Q: The target is adenylyl-sulfate kinase from Actinomycetes: MAGAVIWITGMSGAGKSSVATELVRRLRAREYPVVLLDGDDLRWALGAQSGYDAETRTQLSWTYARLCRLISAQDHIVVCATISLRHDIHRWNREQFACYLEVVLDVPTGVLYSRNSKGIYRSGGADVVGVDVPAEFPRAPDLRIPNYHPLSASTAAKQIFDCGVTKGIWQR

The starting binder is a nanobody: QVQLQESGGGLVQAGGSLRLSCVASGRTDDLDSMVWFRQAPGKERKFVAAIHEEYGYYAESVKGRFTISRDNAKNTVHLQMNSLKPEDTAVYYCHSTDYGYEYHYWGKGTQVTVSS

Here is the predicted structure of the unmutated complex.
């Protein structure tokens, strides 16, 4: 049983945690060894809850990628839900992980503003990726999902699961 | 470059209606969504409504009272504001961003004043 990395990325509010949670449920129901790495949980665990500046975001993005390597090397599927919108990270991931699925949750800014679940898209905020800091979306993701009406998080997770079957990462 | 210009603000009595317009000019084919924000005196700008393709999205405080629509032929977005309340008093701003989230465009705003 080989490890794998499922990298679920997108803007804050794109539904990364909901989609990742649904995917983990599907994989665990089939008794795959799965670790969920969620960016907010990771910030808490690493003591980085207040560091949103560009340098801190860069360091955390690399830490998330390296955690994915450490865990997947122990024959676990790692589902990583993270902003980490950087081309250098995406390139490194592609080089490091033999079993790798890169998923972009593609959500328009108007929908993100309407969701505003963390209150971060307000005028006057700072260090918001894709608003105050450039976002570098993956150029060639394995899957690009419009995670907004009419598509549900459950349906998005099913598309990711089906893609993993097609690529031989896991069985149906 | 994109320029956004709002119009249609004014003074209206509570319970009344206004229709705001935002005209986009320049390289508008790269725009992701068209969004309305508002800013009451001494407060932060707050999301009001957005339109993406054919779907409108609304802040809870305006659902059922405001309707956003688009006229693609004229690069114009409208905000129909019904059942206006004094708390709707604000400067209303049109906003958009490009698909890459690299550029953010704001209009100069239009004043809406709702008297009781």

Where do they meet?

A: The site covers the target's helix around Thr109 to Ser114, strand residue Asp106, and loops bearing Met11, Pro108, Tyr121 to Gly125, Gly130 to Phe137, and Tyr148. All three binder CDRs take part, along with the framework. Numbering is sequential along each chain, not by an antibody scheme. Every structure and effect on binding here is computed rather than measured.

Q: What happens with tyrosine 99 to arginine and tyrosine 101 to lysine, in the binder's CDR3?

A: The pair is predicted to be helpful and becomes the template, the design that further mutations build on. Position 99 has no steady contact before or after. Lys101 still touches the target's Met11 and hydrogen-bonds to its Val107 backbone, but loses the tyrosine's contacts with Thr109, Leu112 and Phe137. These contacts don't explain the gain.

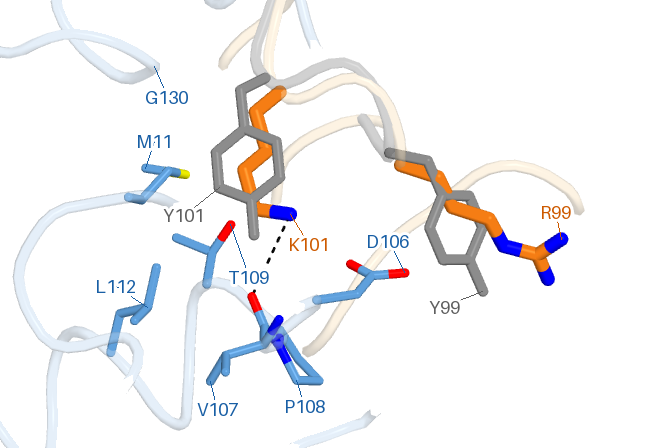
Tyrosine 99 to arginine and tyrosine 101 to lysine near target Met11 and Val107, with old side chains gray, new ones orange and target residues blue. The close-ups each come from a single predicted structure, whose polar contacts are dashed; the discussion ignores those that don't recur across predictions.

Q: And aspartate 32 to serine with serine 33 to threonine, in CDR1?

A: The calculation strongly disfavors them. In the template, Asp32 hydrogen-bonds to the backbone and side chain of target Thr109, and Ser33 to the backbone of target Gly110. The variant cannot be placed reliably, which suggests that this grip on the helix matters.

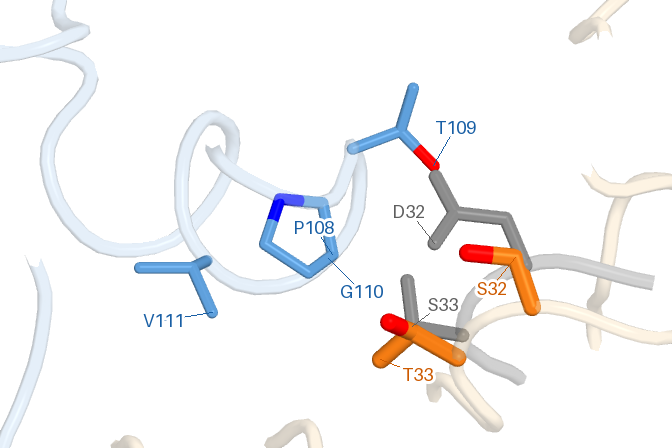
Aspartate 32 to serine and serine 33 to threonine, beside target Thr109 and Gly110.

Q: What about serine 33 to aspartate, with histidine 52 to arginine in CDR2?

A: This is predicted to be very harmful. Arg52 keeps the histidine's contacts with target Pro108 and Tyr148 and adds a hydrogen bond to the latter. However, Asp33 loses the bond to target Gly110, and binder Lys101 loses its bond to target Val107. The new bond apparently cannot compensate.

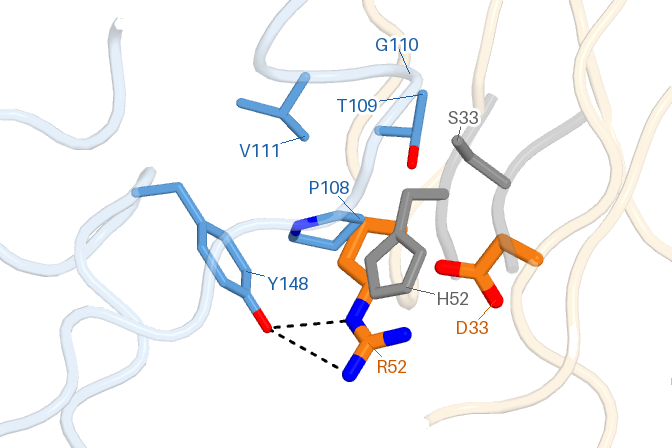
Serine 33 to aspartate and histidine 52 to arginine, with target Pro108, Gly110 and Tyr148.

Q: How does aspartate 32 to serine fare with lysine 101 to proline?

A: It is predicted to be highly deleterious. Ser32 holds neither Pro108 nor Thr109 of the target. Pro101, which cannot donate a hydrogen bond, gives up target Val107 and rests against Gly130 and Pro134. Either loss could be responsible.

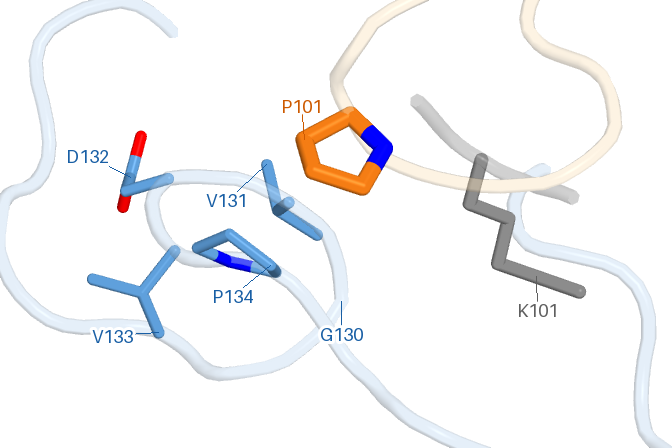
Lysine 101 to proline near target Gly130 and Pro134, with the old binder overlaid on the new pose.

Q: What of glutamate 102 to glycine and histidine 104 to glutamine, in CDR3?

A: The calculation favors this variant, and it becomes the template. Glu102 has no steady partner, whereas Gly102 grazes the target's Val131 to Pro134. Gln104 stays against target Val131, but the hydrogen bond moves from that residue's backbone to Gly125's. The pose shifts, and binder Arg99 now reaches target Met11 and forms a salt bridge with Asp106, while some other contacts lapse. Glycine's flexibility may let the loop settle differently, though neither mutation is tested alone.

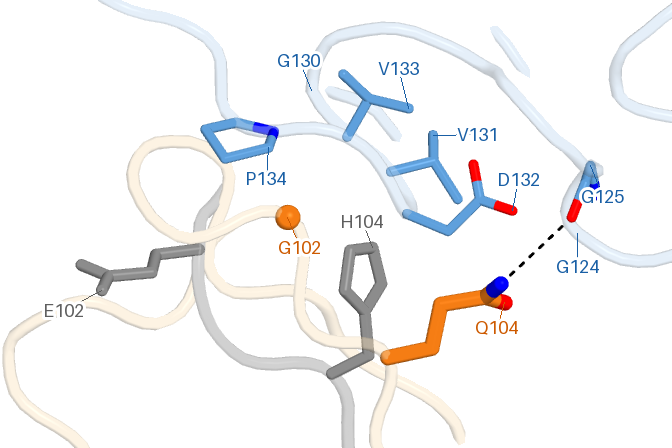
Glutamate 102 to glycine and histidine 104 to glutamine, by target Gly125, Val131 and Pro134.

Q: And serine 33 to leucine, with tyrosine 57 to phenylalanine in CDR2?

A: They are predicted to be severely harmful, and no dependable pose emerges. Leucine is bulkier than serine and lacks a hydroxyl to offer target Gly110. Phenylalanine keeps the ring that lies against target Val111, so position 33 seems the likelier cause.

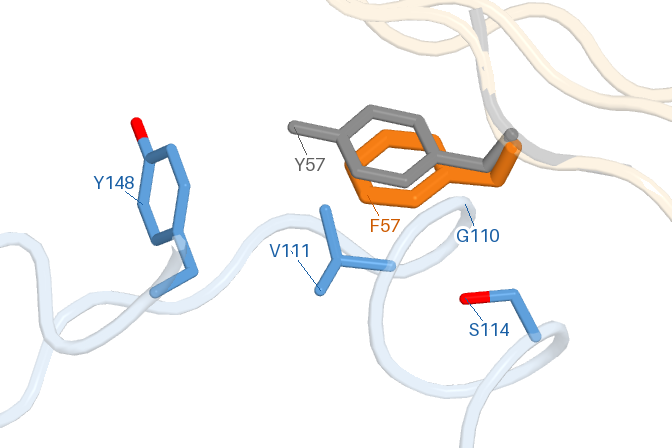
Tyrosine 57 to phenylalanine near target Val111, with the variant overlaid on the earlier pose.

Q: What do glutamate 53 to tryptophan in CDR2 and glycine 100 to tyrosine in CDR3 do?

A: They are strongly disfavored by the calculation. Neither residue at 53 engages the target steadily. Gly100 only brushes target Pro134 and Ala135, while Tyr100 hydrogen-bonds to Asp106 and meets Phe137. Yet neighboring binder Arg99 loses its backbone bond to target Ala135, so the ring may distort the loop.

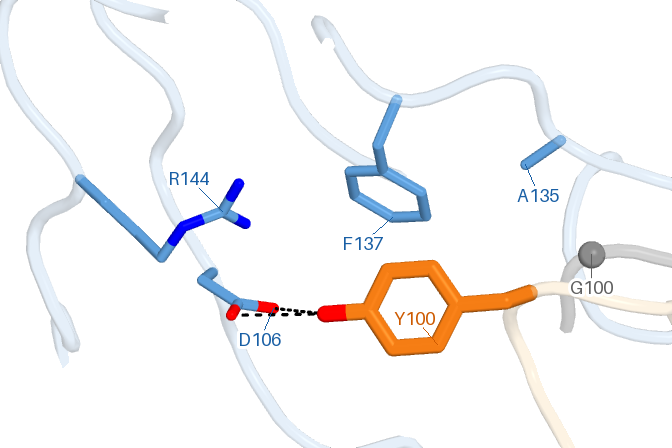
Glycine 100 to tyrosine, among target Asp106, Ala135 and Phe137.

Q: How about aspartate 32 to tyrosine with serine 33 to glutamate?

A: The predicted effect is very deleterious. Tyr32 turns to target Asp106, and Glu33 takes over the bonds to target Thr109 while also bonding to Gly110. The pose shifts, separating binder Val35 from target Tyr113 and binder Ala50 from target Gly110. The start of a helix, with its exposed backbone NH groups, suits a carboxylate, but supplying one from position 33 may pull the binder out of register.

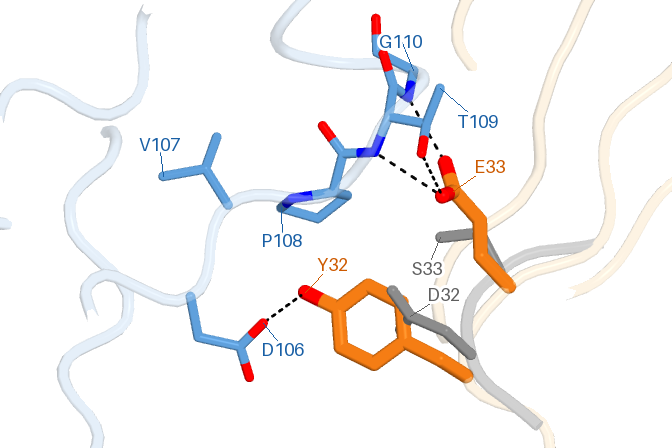
Aspartate 32 to tyrosine and serine 33 to glutamate at target Asp106 to Gly110, with the old binder overlaid on the new pose.

Q: And threonine 97 to lysine with lysine 101 to phenylalanine, in CDR3?

A: This variant is predicted to be very harmful. Lys97 trades threonine's hydrogen bond to target Thr109 for one to the Gly130 backbone. Phe101 lies on target Val133 and Pro134, where lysine only skims the latter. Binder Arg99 loses target Met11, Asp106 and Val107, which plausibly outweighs the added packing.

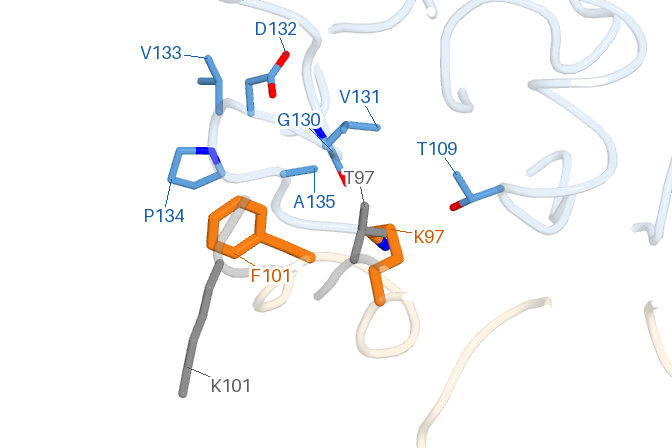
Threonine 97 to lysine and lysine 101 to phenylalanine, with target Thr109, Gly130 and Pro134.

Q: What follows from serine 33 to tyrosine and glycine 100 to proline?

A: The calculation heavily disfavors them and finds no convincing placement. A large ring may not fit where serine meets target Gly110, and proline would stiffen the loop beside target Pro134 and Ala135.

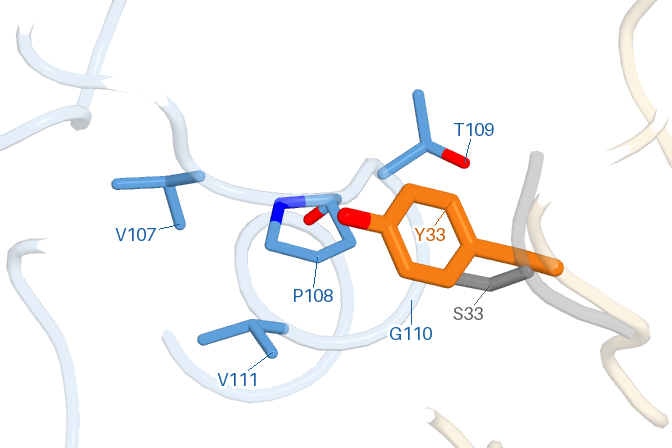
Serine 33 to tyrosine near target Gly110, with the variant overlaid on the earlier pose.

Q: What about aspartate 32 to glutamate with glycine 102 to tyrosine?

A: The pair is predicted to be strongly deleterious. Glu32 preserves the bonds to target Thr109, but the longer side chain puts its negative charge near target Asp106. Tyr102 leans on target Pro134. In the shifted pose, binder Lys101 replaces Arg99 at target Met11 and Asp106. Repulsion, loop rearrangement or both could be the cause.

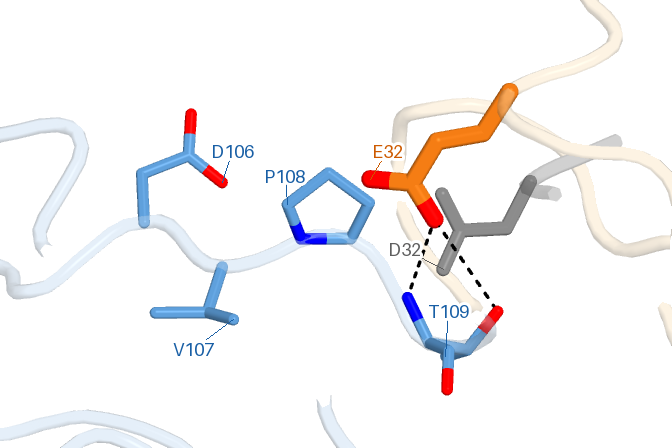
Aspartate 32 to glutamate, beside target Asp106 and Thr109.

Q: And arginine 99 to serine with glycine 102 to methionine?

A: These are predicted to be highly harmful. In the template, Arg99 lies against the target's Met11, Thr109, Gly130 and Phe137, pairs with Asp106, and bonds to the Val107 and Ala135 backbones. The short, uncharged Ser99 keeps none of this, which is probably the main cost. Met102 makes only glancing contact with target Pro134 and Ala135.

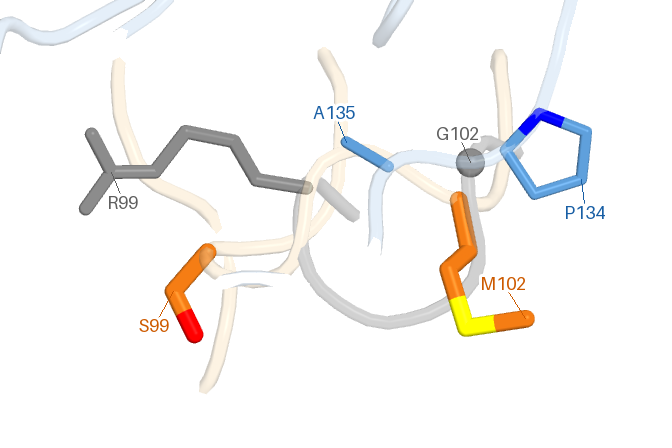
Arginine 99 to serine and glycine 102 to methionine near target Pro134 and Ala135, with the old binder overlaid on the new pose.

Q: How do valine 35 to phenylalanine in CDR1 and histidine 95 to tyrosine in CDR3 fare?

A: They are sharply disfavored by the calculation. Both positions still touch target Tyr113, Tyr95 retains the hydrogen bond to it, and Phe35 also reaches target Thr109 and Gly110. But binder Thr97 loses its bond to Thr109, and the backbone bond with target Ala135 passes from binder Arg99 to Gly100. The extra bulk may crowd an already filled space.

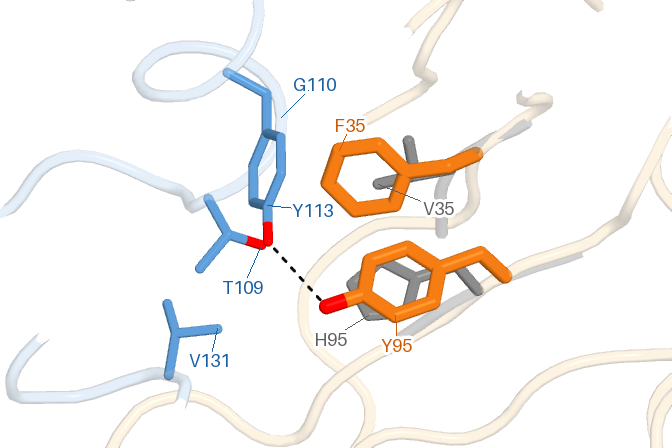
Valine 35 to phenylalanine and histidine 95 to tyrosine, around target Tyr113.

Q: What of tyrosine 57 to arginine with lysine 101 to tyrosine?

A: The combination is predicted to be very deleterious, and the pose is uncertain. Arginine would put a charge where Tyr57 covers the target's nonpolar Val111. Lys101 scarcely meets target Pro134, and the starting design accommodates tyrosine there, though the shifted loop might not.

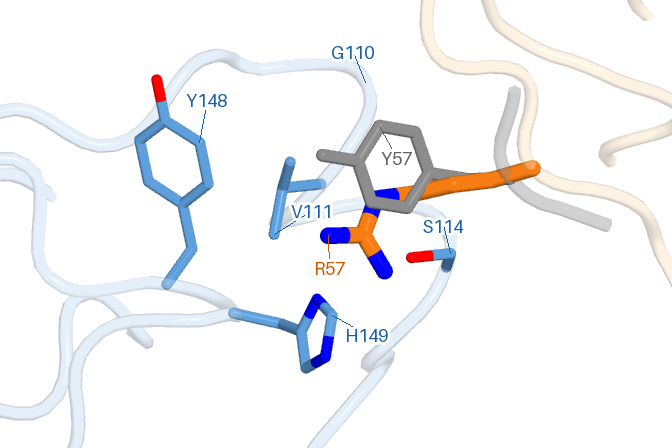
Tyrosine 57 to arginine, near target Val111 and Ser114.

Q: And arginine 99 to tyrosine with glycine 102 to arginine?

A: The calculation strongly disfavors this variant. Tyr99 finds no steady partner, forfeiting the arginine's network, including the salt bridge to target Asp106. Arg102 merely brushes target Ala135, so a positive charge elsewhere in the loop seems no substitute.

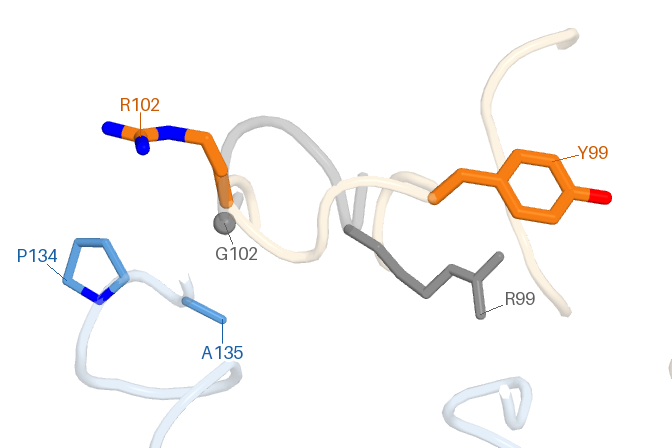
Arginine 99 to tyrosine and glycine 102 to arginine near target Pro134 and Ala135, with the old binder overlaid on the new pose.

Q: What about alanine 50 to arginine in CDR2, with glycine 102 to alanine?

A: They are predicted to be severely harmful, leaving no trustworthy pose. Ala50 sits against target Gly110, where arginine probably lacks room. Alanine at 102 may also restrict the loop along target Val131 to Pro134.

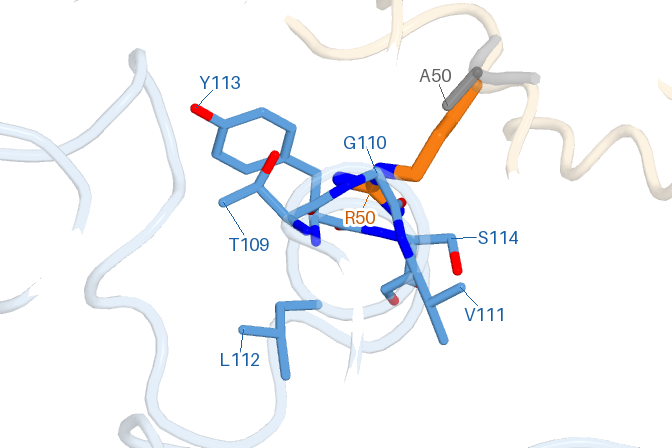
Alanine 50 to arginine near target Gly110 and Tyr113, with the variant overlaid on the earlier pose.

Q: Which design comes out best overall?

A: It carries tyrosine 99 to arginine, tyrosine 101 to lysine, glutamate 102 to glycine and histidine 104 to glutamine: QVQLQESGGGLVQAGGSLRLSCVASGRTDDLDSMVWFRQAPGKERKFVAAIHEEYGYYAESVKGRFTISRDNAKNTVHLQMNSLKPEDTAVYYCHSTDRGKGYQYWGKGTQVTVSS

The calculation favors it greatly over the start and models its interface confidently.

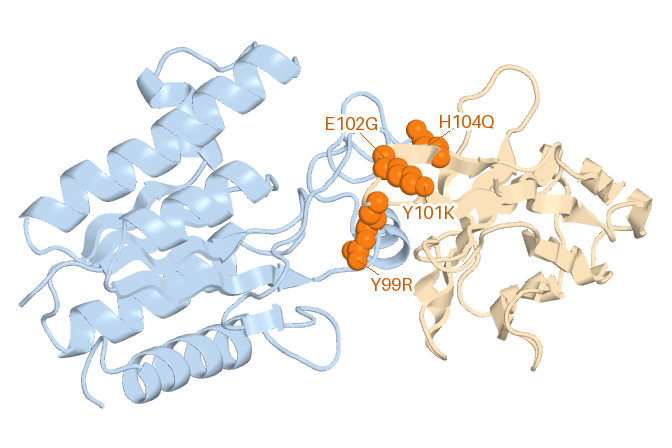
The final complex, with the target pale blue, the binder pale orange and the mutated side chains as orange spheres.

Q: What does this target want from a binder?

A: At the target's helix, the predictions favor a short carboxylate at binder position 32 and a small hydroxyl at 33, bonding to target Thr109 and Gly110. They favor compact Val35 and Ala50, with binder Phe37, Phe47 and His95 around target Tyr113, His52 against target Pro108, and Tyr57 against target Val111. Framework Glu44 adds a salt bridge to target Arg122.

In CDR3, they favor a long, positive Arg99 reaching target Asp106, flexible glycines at 100 and 102, and polar Thr97 and Gln104 bonding to target Thr109 and Gly125, respectively. They disfavor added bulk against the helix and new contacts that displace Arg99. Because every variant carries two mutations, these single-position preferences remain inferences.